# Swapping side chains on a minibinder for a ribonuclease P protein

The target is the ribonuclease P protein component from a Bacteroidales bacterium.

Target sequence: MYKFPKSERLCSKIEIAKLFSSKDGFLNYPLSVKFHVNESQSPKVKLVIVSPKKYQRLSISRNRIKRLIREAYRLNSQEIKDFSSGNKINIYFAFSFVSQQMVEFDKINIVVSKSLTRIINELKQRIENNNQIDK

Starting binder: ESKSEEMAELRELMRIILKNIAELKRRLAEADDEDAEELKFLIMMNEAFFDELYDEYKSLEDDD

Computed backbone of the complex, before any changes:
């Protein structure tokens, strides 16, 4: 993938790893959501999608659900990207599929849309309360 | 980008994820019931992400 220089890809991977120790998150079944933010003069939004083998054993099923989540993100991502740019914060988040049952795109699309809105609202509340955004 | 550099980046990220798991397990040992469930879930997520990194690393290694 050519979206970032090599050094930025490594820095992004380190920040993505911080998602998985973050206390910021919520469940919007069938997605578990974690997010991590820090300040940036060149803000970006980065999604990581995880499909644990515990919930979907077959790799074909895991790949399908990841594809559905990526498409739903693509369709719903403008508001969170605008929020990131307007507030000069990097937003890293993970969607984890935590259902033993496969779901249709329409359900994933609604859940992704609501999850992105909830991230934005939690960050807005944090900013209004003068809470620290990590650097 | 060379395969060797990509494999080195994957090894470093895997090391970071293992560190996360170790720290989360230490926190879990001291956690109350509410925090414990969240920590267990975070550990599972780190393990799932590690599995994806490991599969990618092995894929690059097998091309040798």
């Amino acid at each position: 993938m050519y979206k970032f220089p090599k050094s930025e890809r490594l820095c992004s991977k380190i920040e993505i790893a911080k998602l998985f120790s973050s206390k910021d998150g919520f469940l919007n079944y069938p997605l578990s959501v974690k997010f991590h933010v820090n300040e940036s003069q060149s803000p970006k939004v980065k999604l990581v999608i995880v499909s644990p083998k515990k919930y979907q054993r077959l790799s074909i099923s895991r790949n399908r659900i990841k594809r559905l989540i990526r498409e739903a993100y693509r369709l719903n991502s403008q508001e969170i990207k605008d929020f990131s740019s307007g507030n000069k914060i990097n937003i890293y988040f993970a969607f984890s599929f935590v259902s033993q049952q496969m779901v249709e795109f329409d359900k994933i699309n609604i859940v992704v849309s609501k999850s992105l809105t909830r991230i934005i609202n939690e960050l807005k509340q944090r900013i209004e309360n003068n809470n620290q955004i990590d650097k | 980008e060379s395969k060797s550099e990509e494999m080195a980046e994957l090894r470093e990220l895997m090391r970071i994820i293992l560190k996360n798991i170790a720290e989360l397990k230490r926190r879990l040992a001291e956690a109350d019931d509410e925090d414990a469930e969240e920590l267990k879930f975070l550990i599972m997520m780190n393990e799932a992400f590690f599995d994806e990194l490991y599969d990618e690393y092995k894929s690059l290694e097998d091309d040798d």

All structures and effects on binding here are computed, and none has been tested by experiment.

## 1. Glu5 to Asp, Met44 to Lys

Swapping binder Glu5 to Asp and Met44 to Lys leaves the predicted hold looser, so the starting design remains the parent, the design on which mutants are built. Met44, in helix 2, rests against target Lys54 and Tyr55, while Glu5 has no steady partner. The mutant cannot be placed reliably, so repulsion between the lysines is only a plausible cause.

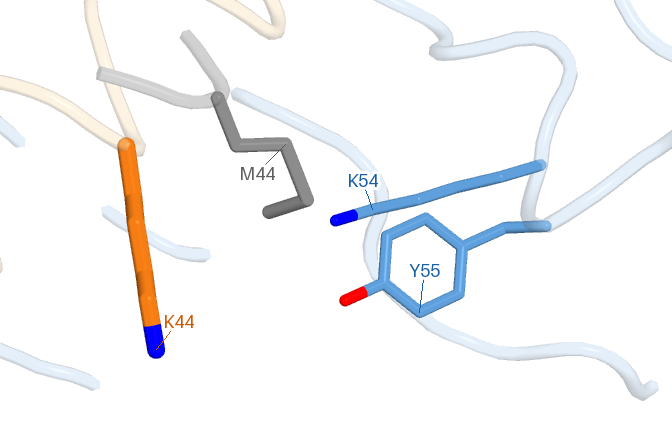
Met44 to Lys near target Lys54 and Tyr55, with the old side chain gray, the new one orange and target residues blue. Throughout, dashed lines are the polar contacts of just the one model drawn; the text goes by what most predictions agree on, which may be fewer bonds.

## 2. Leu24 to Met, Glu38 to Leu

The model suggests that Leu24 to Met with Glu38 to Leu lowers affinity, and the parent stays. Binder Leu24 grazes target Phe20, and binder Glu38 forms a salt bridge with target Lys34. Without a dependable mutant structure, neither swap can be blamed.

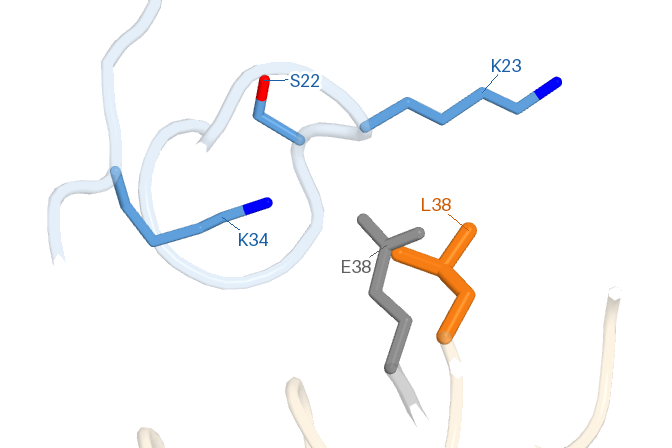
Glu38 to Leu beside target Ser22, Lys23 and Lys34.

## 3. Glu9 to Tyr, Phe41 to Met, Phe49 to Tyr

With Glu9 to Tyr, Phe41 to Met and Phe49 to Tyr applied, binding is predicted to be enhanced, and this mutant becomes the parent. In helix 1, Tyr9 lies against target Arg9 and Lys13, where glutamate hardly made contact. Tyr49 retains target Ile16 and Phe20 and adds Val48 and Val50, while Met41 eases away from target Ser32 and Val98. Broader aromatic packing may explain the gain, though no swap is isolated.

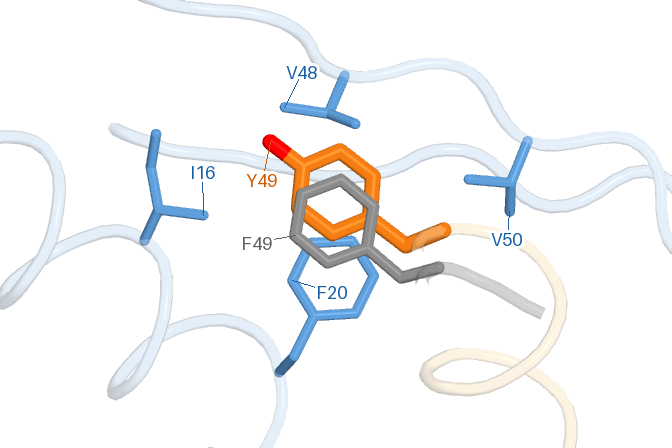
Phe49 to Tyr among target Ile16, Phe20, Val48 and Val50.

## 4. Glu12 to Asp, Glu52 to Gln

Here Glu12 to Asp with Glu52 to Gln raises predicted binding, and both carry forward. The shorter Asp12 adds a salt bridge to its packing against target Lys13. Gln52 trades a bridge with target Lys66 for hydrogen bonds to the target backbone at Ile49 and Ser51. An amide can both donate and accept hydrogen bonds, which may suit that backbone.

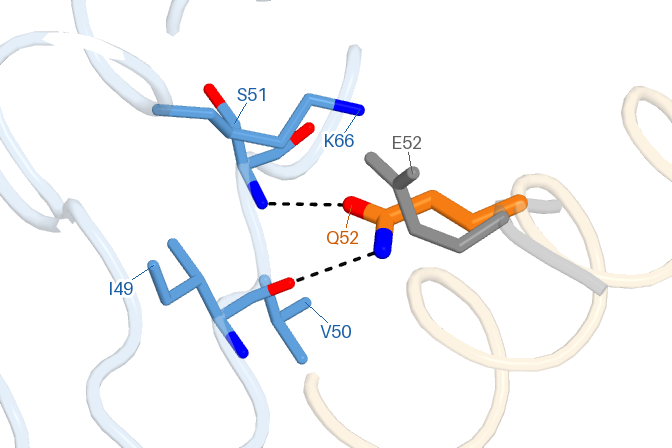
Glu52 to Gln near target Ile49, Val50, Ser51 and Lys66.

## 5. Leu42 to Ser, Ser59 to Glu

For Leu42 to Ser with Ser59 to Glu, the model returns essentially unaltered binding, so neither is kept. Ser42 hydrogen-bonds to target Lys34 instead of packing there, and binder position 59 still has no lasting contact. Binder Glu38 loses its salt bridge as binder Asp55 gains one with target Lys53, so the changes may cancel.

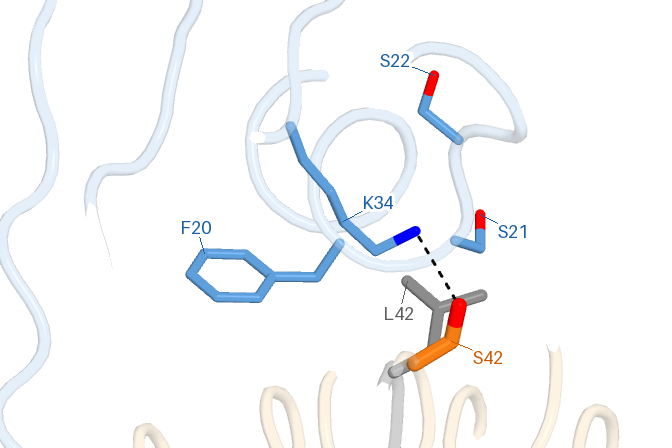
Leu42 to Ser beside target Ser21 and Lys34.

## 6. Glu5 to Asp, Met41 to Leu, Ala48 to Pro

Applying Glu5 to Asp, Met41 to Leu and Ala48 to Pro yields a binder predicted to be far looser. In the parent, which stays, Glu5 pairs with target Lys6, Met41 skims target Ser32 and Val98, and Ala48 meets target Pro52. Proline lacks a backbone amide hydrogen and could distort helix 2, but no trustworthy complex emerges to show this.

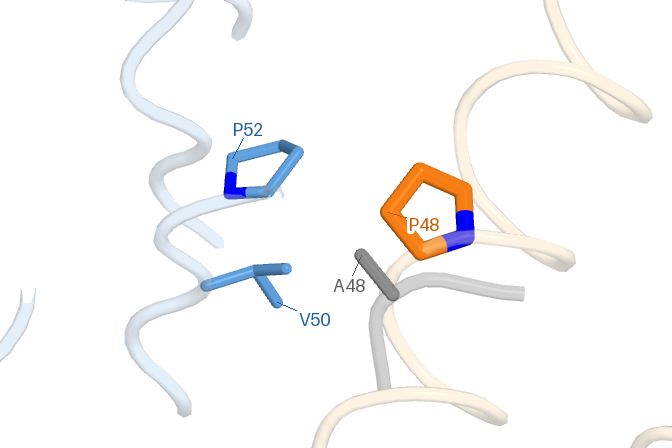
Ala48 to Pro near target Val50 and Pro52.

## 7. Asn46 to His, Asp51 to Leu

Asn46 to His with Asp51 to Leu leaves the computed hold much looser, and both are dropped. Binder Asn46 sits against target Phe20 and hydrogen-bonds to its backbone, whereas Asp51 only brushes target Lys53. Histidine may fit poorly in the amide's place, although the mutant's position is too uncertain to tell.

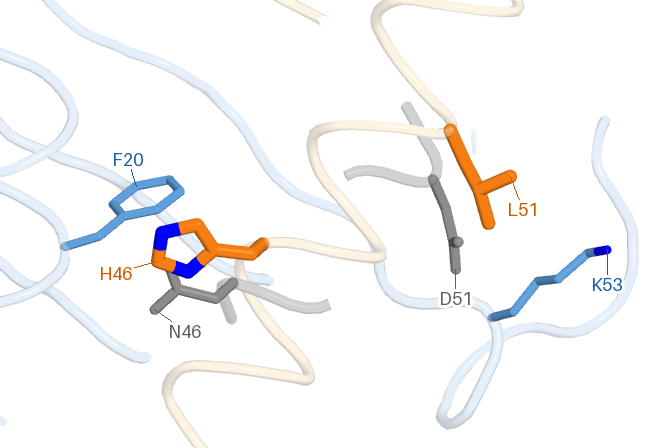
Asn46 to His and Asp51 to Leu with target Phe20 and Lys53.

## 8. Glu1 to Trp, Asn20 to Tyr

The model suggests that Glu1 to Trp with Asn20 to Tyr leaves affinity far lower, so the parent stands. Trp1 finds no stable partner. Tyr20 leans on target Ser21, giving up a hydrogen bond to the backbone of target Ala17. Binder Glu38 and Leu42 lose contacts with target Lys34, as does binder Met45 with target Phe20, suggesting that the bulky ring unsettles neighboring helix 2.

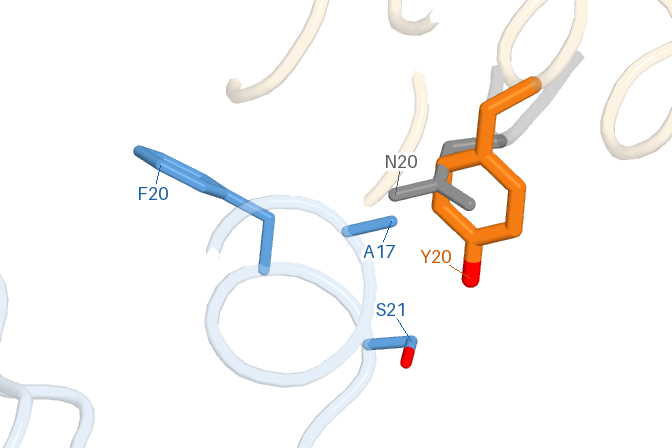
Asn20 to Tyr near target Ala17, Phe20 and Ser21.

## 9. Leu13 to Phe, Asn20 to Ser, Met45 to His

With Leu13 to Phe, Asn20 to Ser and Met45 to His, expected binding is greatly reduced, and the mutant is set aside. In the parent, Leu13 touches target Lys13, Asn20 bonds to target Ala17, and Met45 nestles among target Phe20, Lys34 and Ser96. A polar ring may be a poor substitute for flexible methionine, but the mutant has no reliable placement and the swaps cannot be separated.

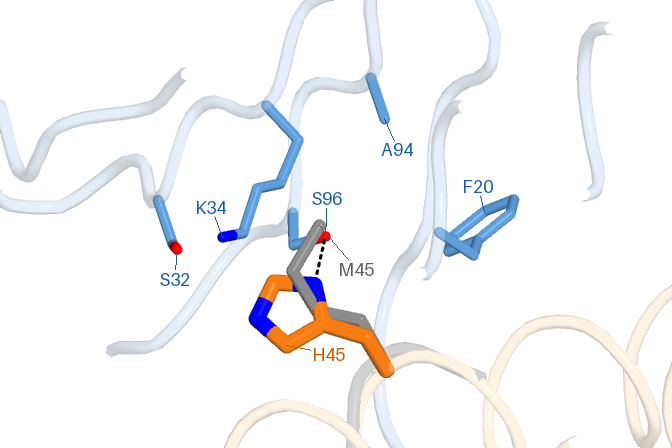
Met45 to His among target Phe20, Lys34 and Ser96.

## 10. Glu1 to Arg, Glu38 to Gln

Here Glu1 to Arg with Glu38 to Gln keeps predicted binding about steady, and the parent is retained. Arg1 approaches the like-charged target Arg9, and Gln38 gives up the bridge to target Lys34. That bridge appears dispensable, though new packing of binder Ile16 against target Lys13 may compensate.

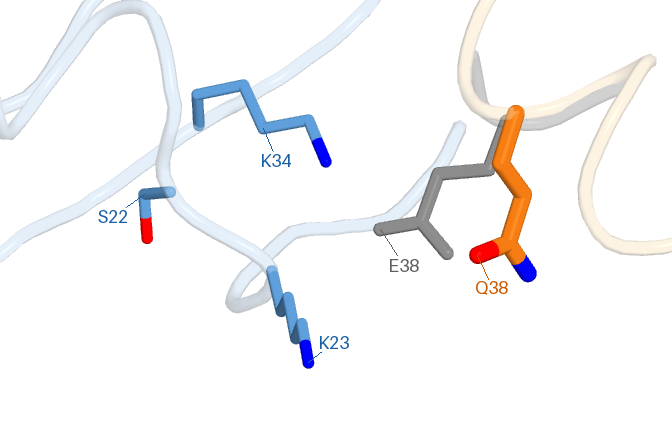
Glu38 to Gln beside target Ser22, Lys23 and Lys34.

## 11. Leu13 to Gln, Met41 to Trp, Leu42 to Asp

For Leu13 to Gln, Met41 to Trp and Leu42 to Asp, modeled binding is roughly unaltered, so none carries forward. Trp41 covers target Ser32 and Val98 and hydrogen-bonds to the serine. Asp42 takes over the bridge to target Lys34 from binder Glu38. Meanwhile, binder positions 9 and 13 stop packing against target Lys13, perhaps offsetting the gains.

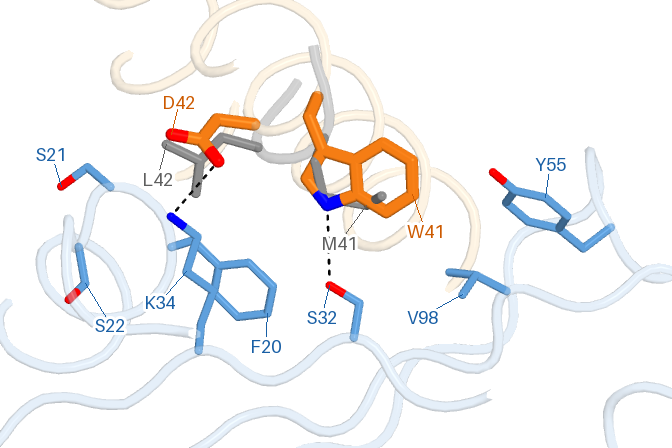
Leu42 to Asp and Met41 to Trp near target Ser32, Lys34 and Val98.

## 12. Leu42 to Ser, Ala48 to Gly

Leu42 to Ser with Ala48 to Gly yields a binder predicted to be tighter, which becomes the parent. Ser42 again hydrogen-bonds to target Lys34, and Gly48 only skims target Val50 and Pro52. Binder Leu13, Ile17 and Met41 gain packing against target Ile16, Phe20 and Ser32, respectively. Since mutant 5 carried Ser42 without benefit, glycine is the likelier contributor, perhaps because removing a methyl group lets the helices settle.

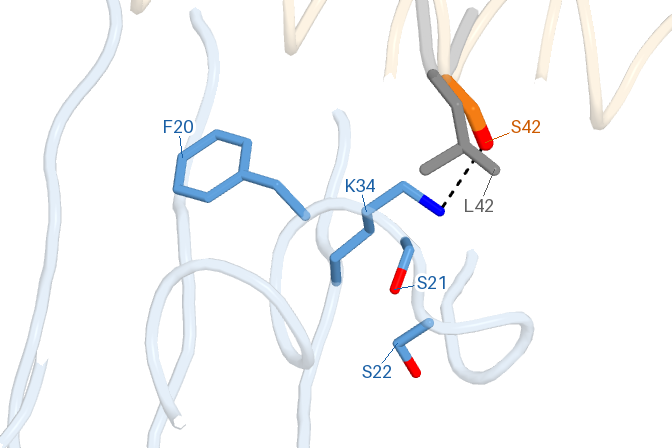
Leu42 to Ser with target Phe20, Ser21 and Lys34.

## 13. Glu6 to Val, Asn46 to Met

Glu6 to Val with Asn46 to Met leaves the predicted hold looser, and both are discarded. Val6 reaches target Met1. Met46 lies against target Phe20 and Ser21, but its side chain cannot donate asparagine's hydrogen bond. Helix 1 also loses contacts with target Ala17 and Phe20, so the added nonpolar contact seems a poor trade.

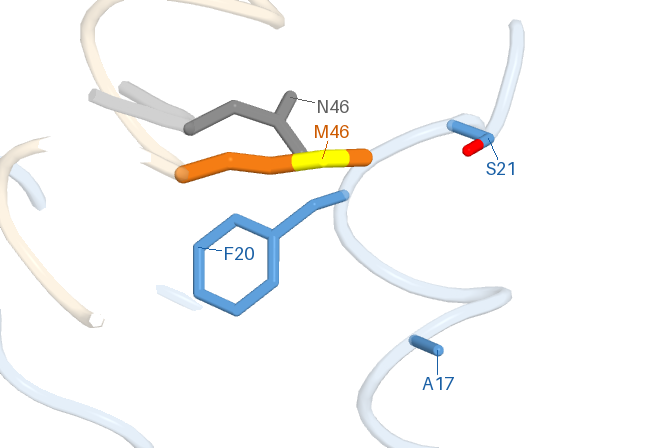
Asn46 to Met near target Ala17, Phe20 and Ser21.

## 14. Glu1 to Leu, Asp55 to Asn

The model suggests that Glu1 to Leu with Asp55 to Asn leaves affinity about where it was, so the parent stays. Leu1 gains packing against target Arg9, while neutral Asn55 loses the salt bridge to target Lys53. These effects may balance, or both may be small.

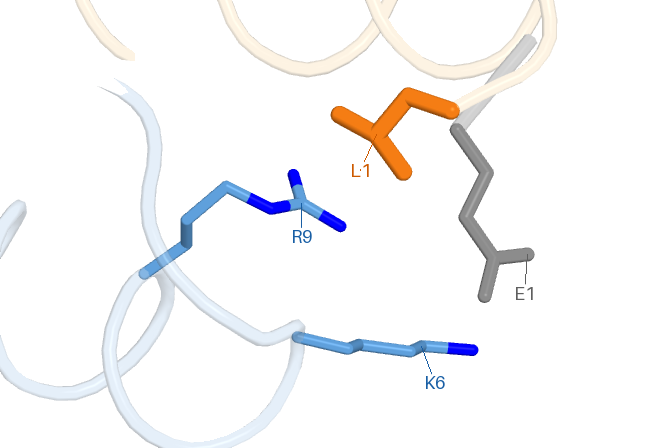
Glu1 to Leu beside target Lys6 and Arg9.

## 15. Ser42 to Gly, Met45 to Ser

With Ser42 to Gly and Met45 to Ser applied, computed binding is reduced, and neither is kept. Gly42 loses the hydrogen bond to target Lys34. The parent's Met45 spans target Phe20, Ser32, Val33, Lys34 and Ser96, whereas Ser45 merely hydrogen-bonds to that Ser96. Serine probably underfills the site, though either swap could contribute.

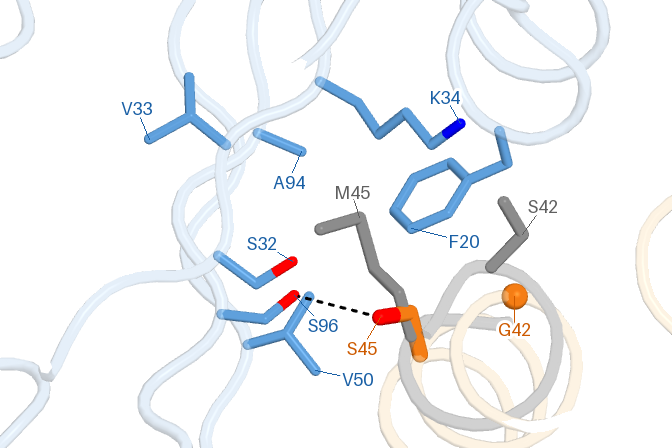
Met45 to Ser and Ser42 to Gly among target Phe20, Lys34 and Ser96.

## 16. Glu1 to Met, Glu38 to Arg

Here Glu1 to Met with Glu38 to Arg keeps modeled binding roughly steady, leaving the parent in place. Neither glutamate has a stable target partner. Binder Met1 just grazes target Lys6 and Arg9, and Arg38 brushes target Lys23. Both positions seem peripheral, which would explain why even a charge reversal is tolerated.

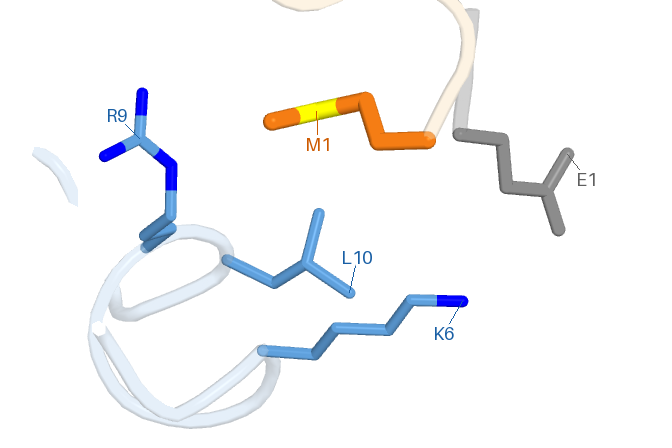
Glu1 to Met near target Lys6, Arg9 and Leu10.

## 17. Met45 to Asn, Asn46 to Gln

For Met45 to Asn with Asn46 to Gln, the model reports severely impaired binding, and the parent remains. Gln46 preserves both the packing and the backbone bond at target Phe20. Asn45 engages target Ser32 and Ser96 but abandons Phe20, Val33 and Lys34, and helix 1 sheds contacts too. This points toward the missing methionine, without clearing the longer glutamine.

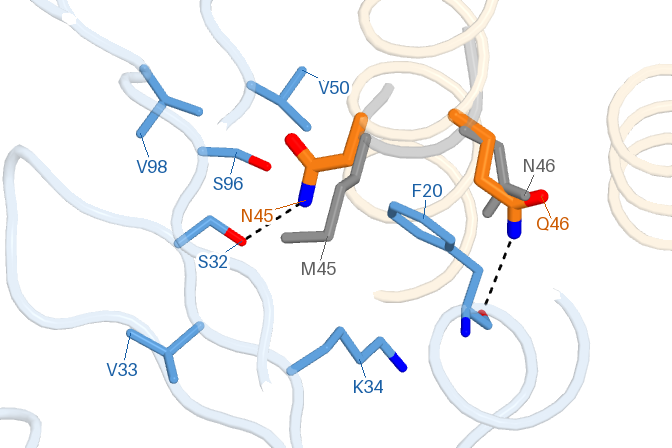
Met45 to Asn and Asn46 to Gln near target Phe20, Ser32 and Ser96.

## 18. Ile17 to Met, Met44 to Glu

Applying Ile17 to Met and Met44 to Glu yields a binder expected to be tighter, and both are kept. Met17 maintains contact with target Phe20. Glu44 gives up packing against target Pro52 and Val98 but forms a salt bridge with target Lys54 and a hydrogen bond to target Tyr55. Charge complementarity would fit both this result and the decline with Lys44 in mutant 1, although neither swap at this position was made alone.

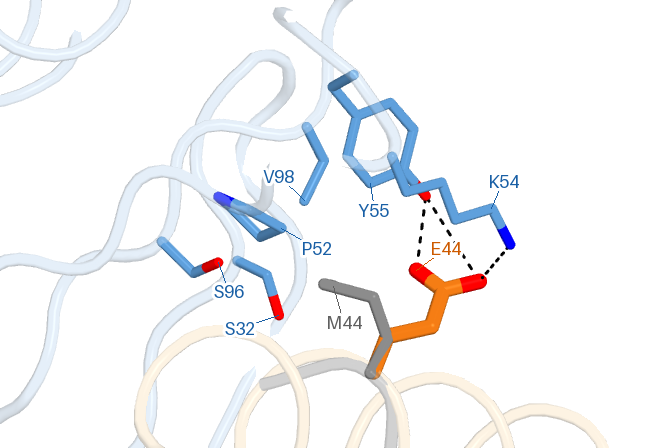
Met44 to Glu beside target Pro52, Lys54 and Tyr55.

## What this target wants from a binder

Mutant 18 is the best design overall, with a confidently modeled interface and predicted binding far better than at the start. It carries Tyr9, Asp12, Met17, Met41, Ser42, Glu44, Gly48, Tyr49 and Gln52.

Final binder: ESKSEEMAYLRDLMRIMLKNIAELKRRLAEADDEDAEELKMSIEMNEGYFDQLYDEYKSLEDDD

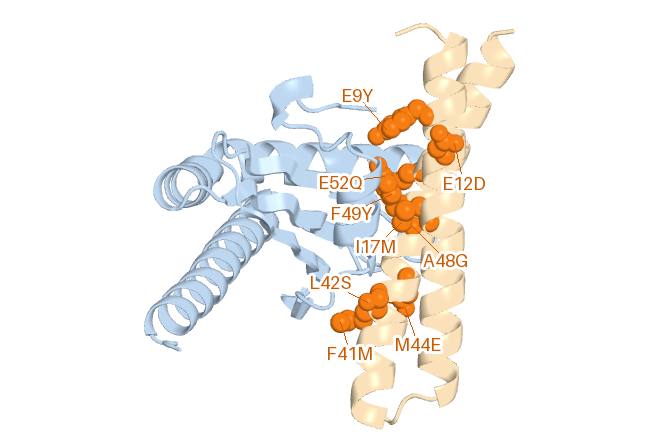
The final complex, with the target pale blue, the binder pale orange and side chains that differ from the start as orange spheres.

The predictions favor a hydrophobic center around target Phe20. The binder supplies it with a nonpolar residue at 17, a long, flexible methionine at 45, and an aromatic ring at 49 that also reaches target Val48 and Val50. Beside these, they favor amides that bond to the target backbone, binder Asn46 and Gln52, and minimal bulk at position 48.

Around that center, the favored design meets target lysines with acids: binder Asp12 with Lys13, Glu44 with Lys54, and, apparently less critically, Asp55 with Lys53. Binder Tyr9 adds packing at target Lys13, while binder positions 1 and 38 accept varied side chains.

The predictions disfavor small or polar residues at binder position 45, replacement of Asn46, lysine at 44, proline at 48 and a bulky ring at 20. Each warning is an inference from mutants carrying more than one swap.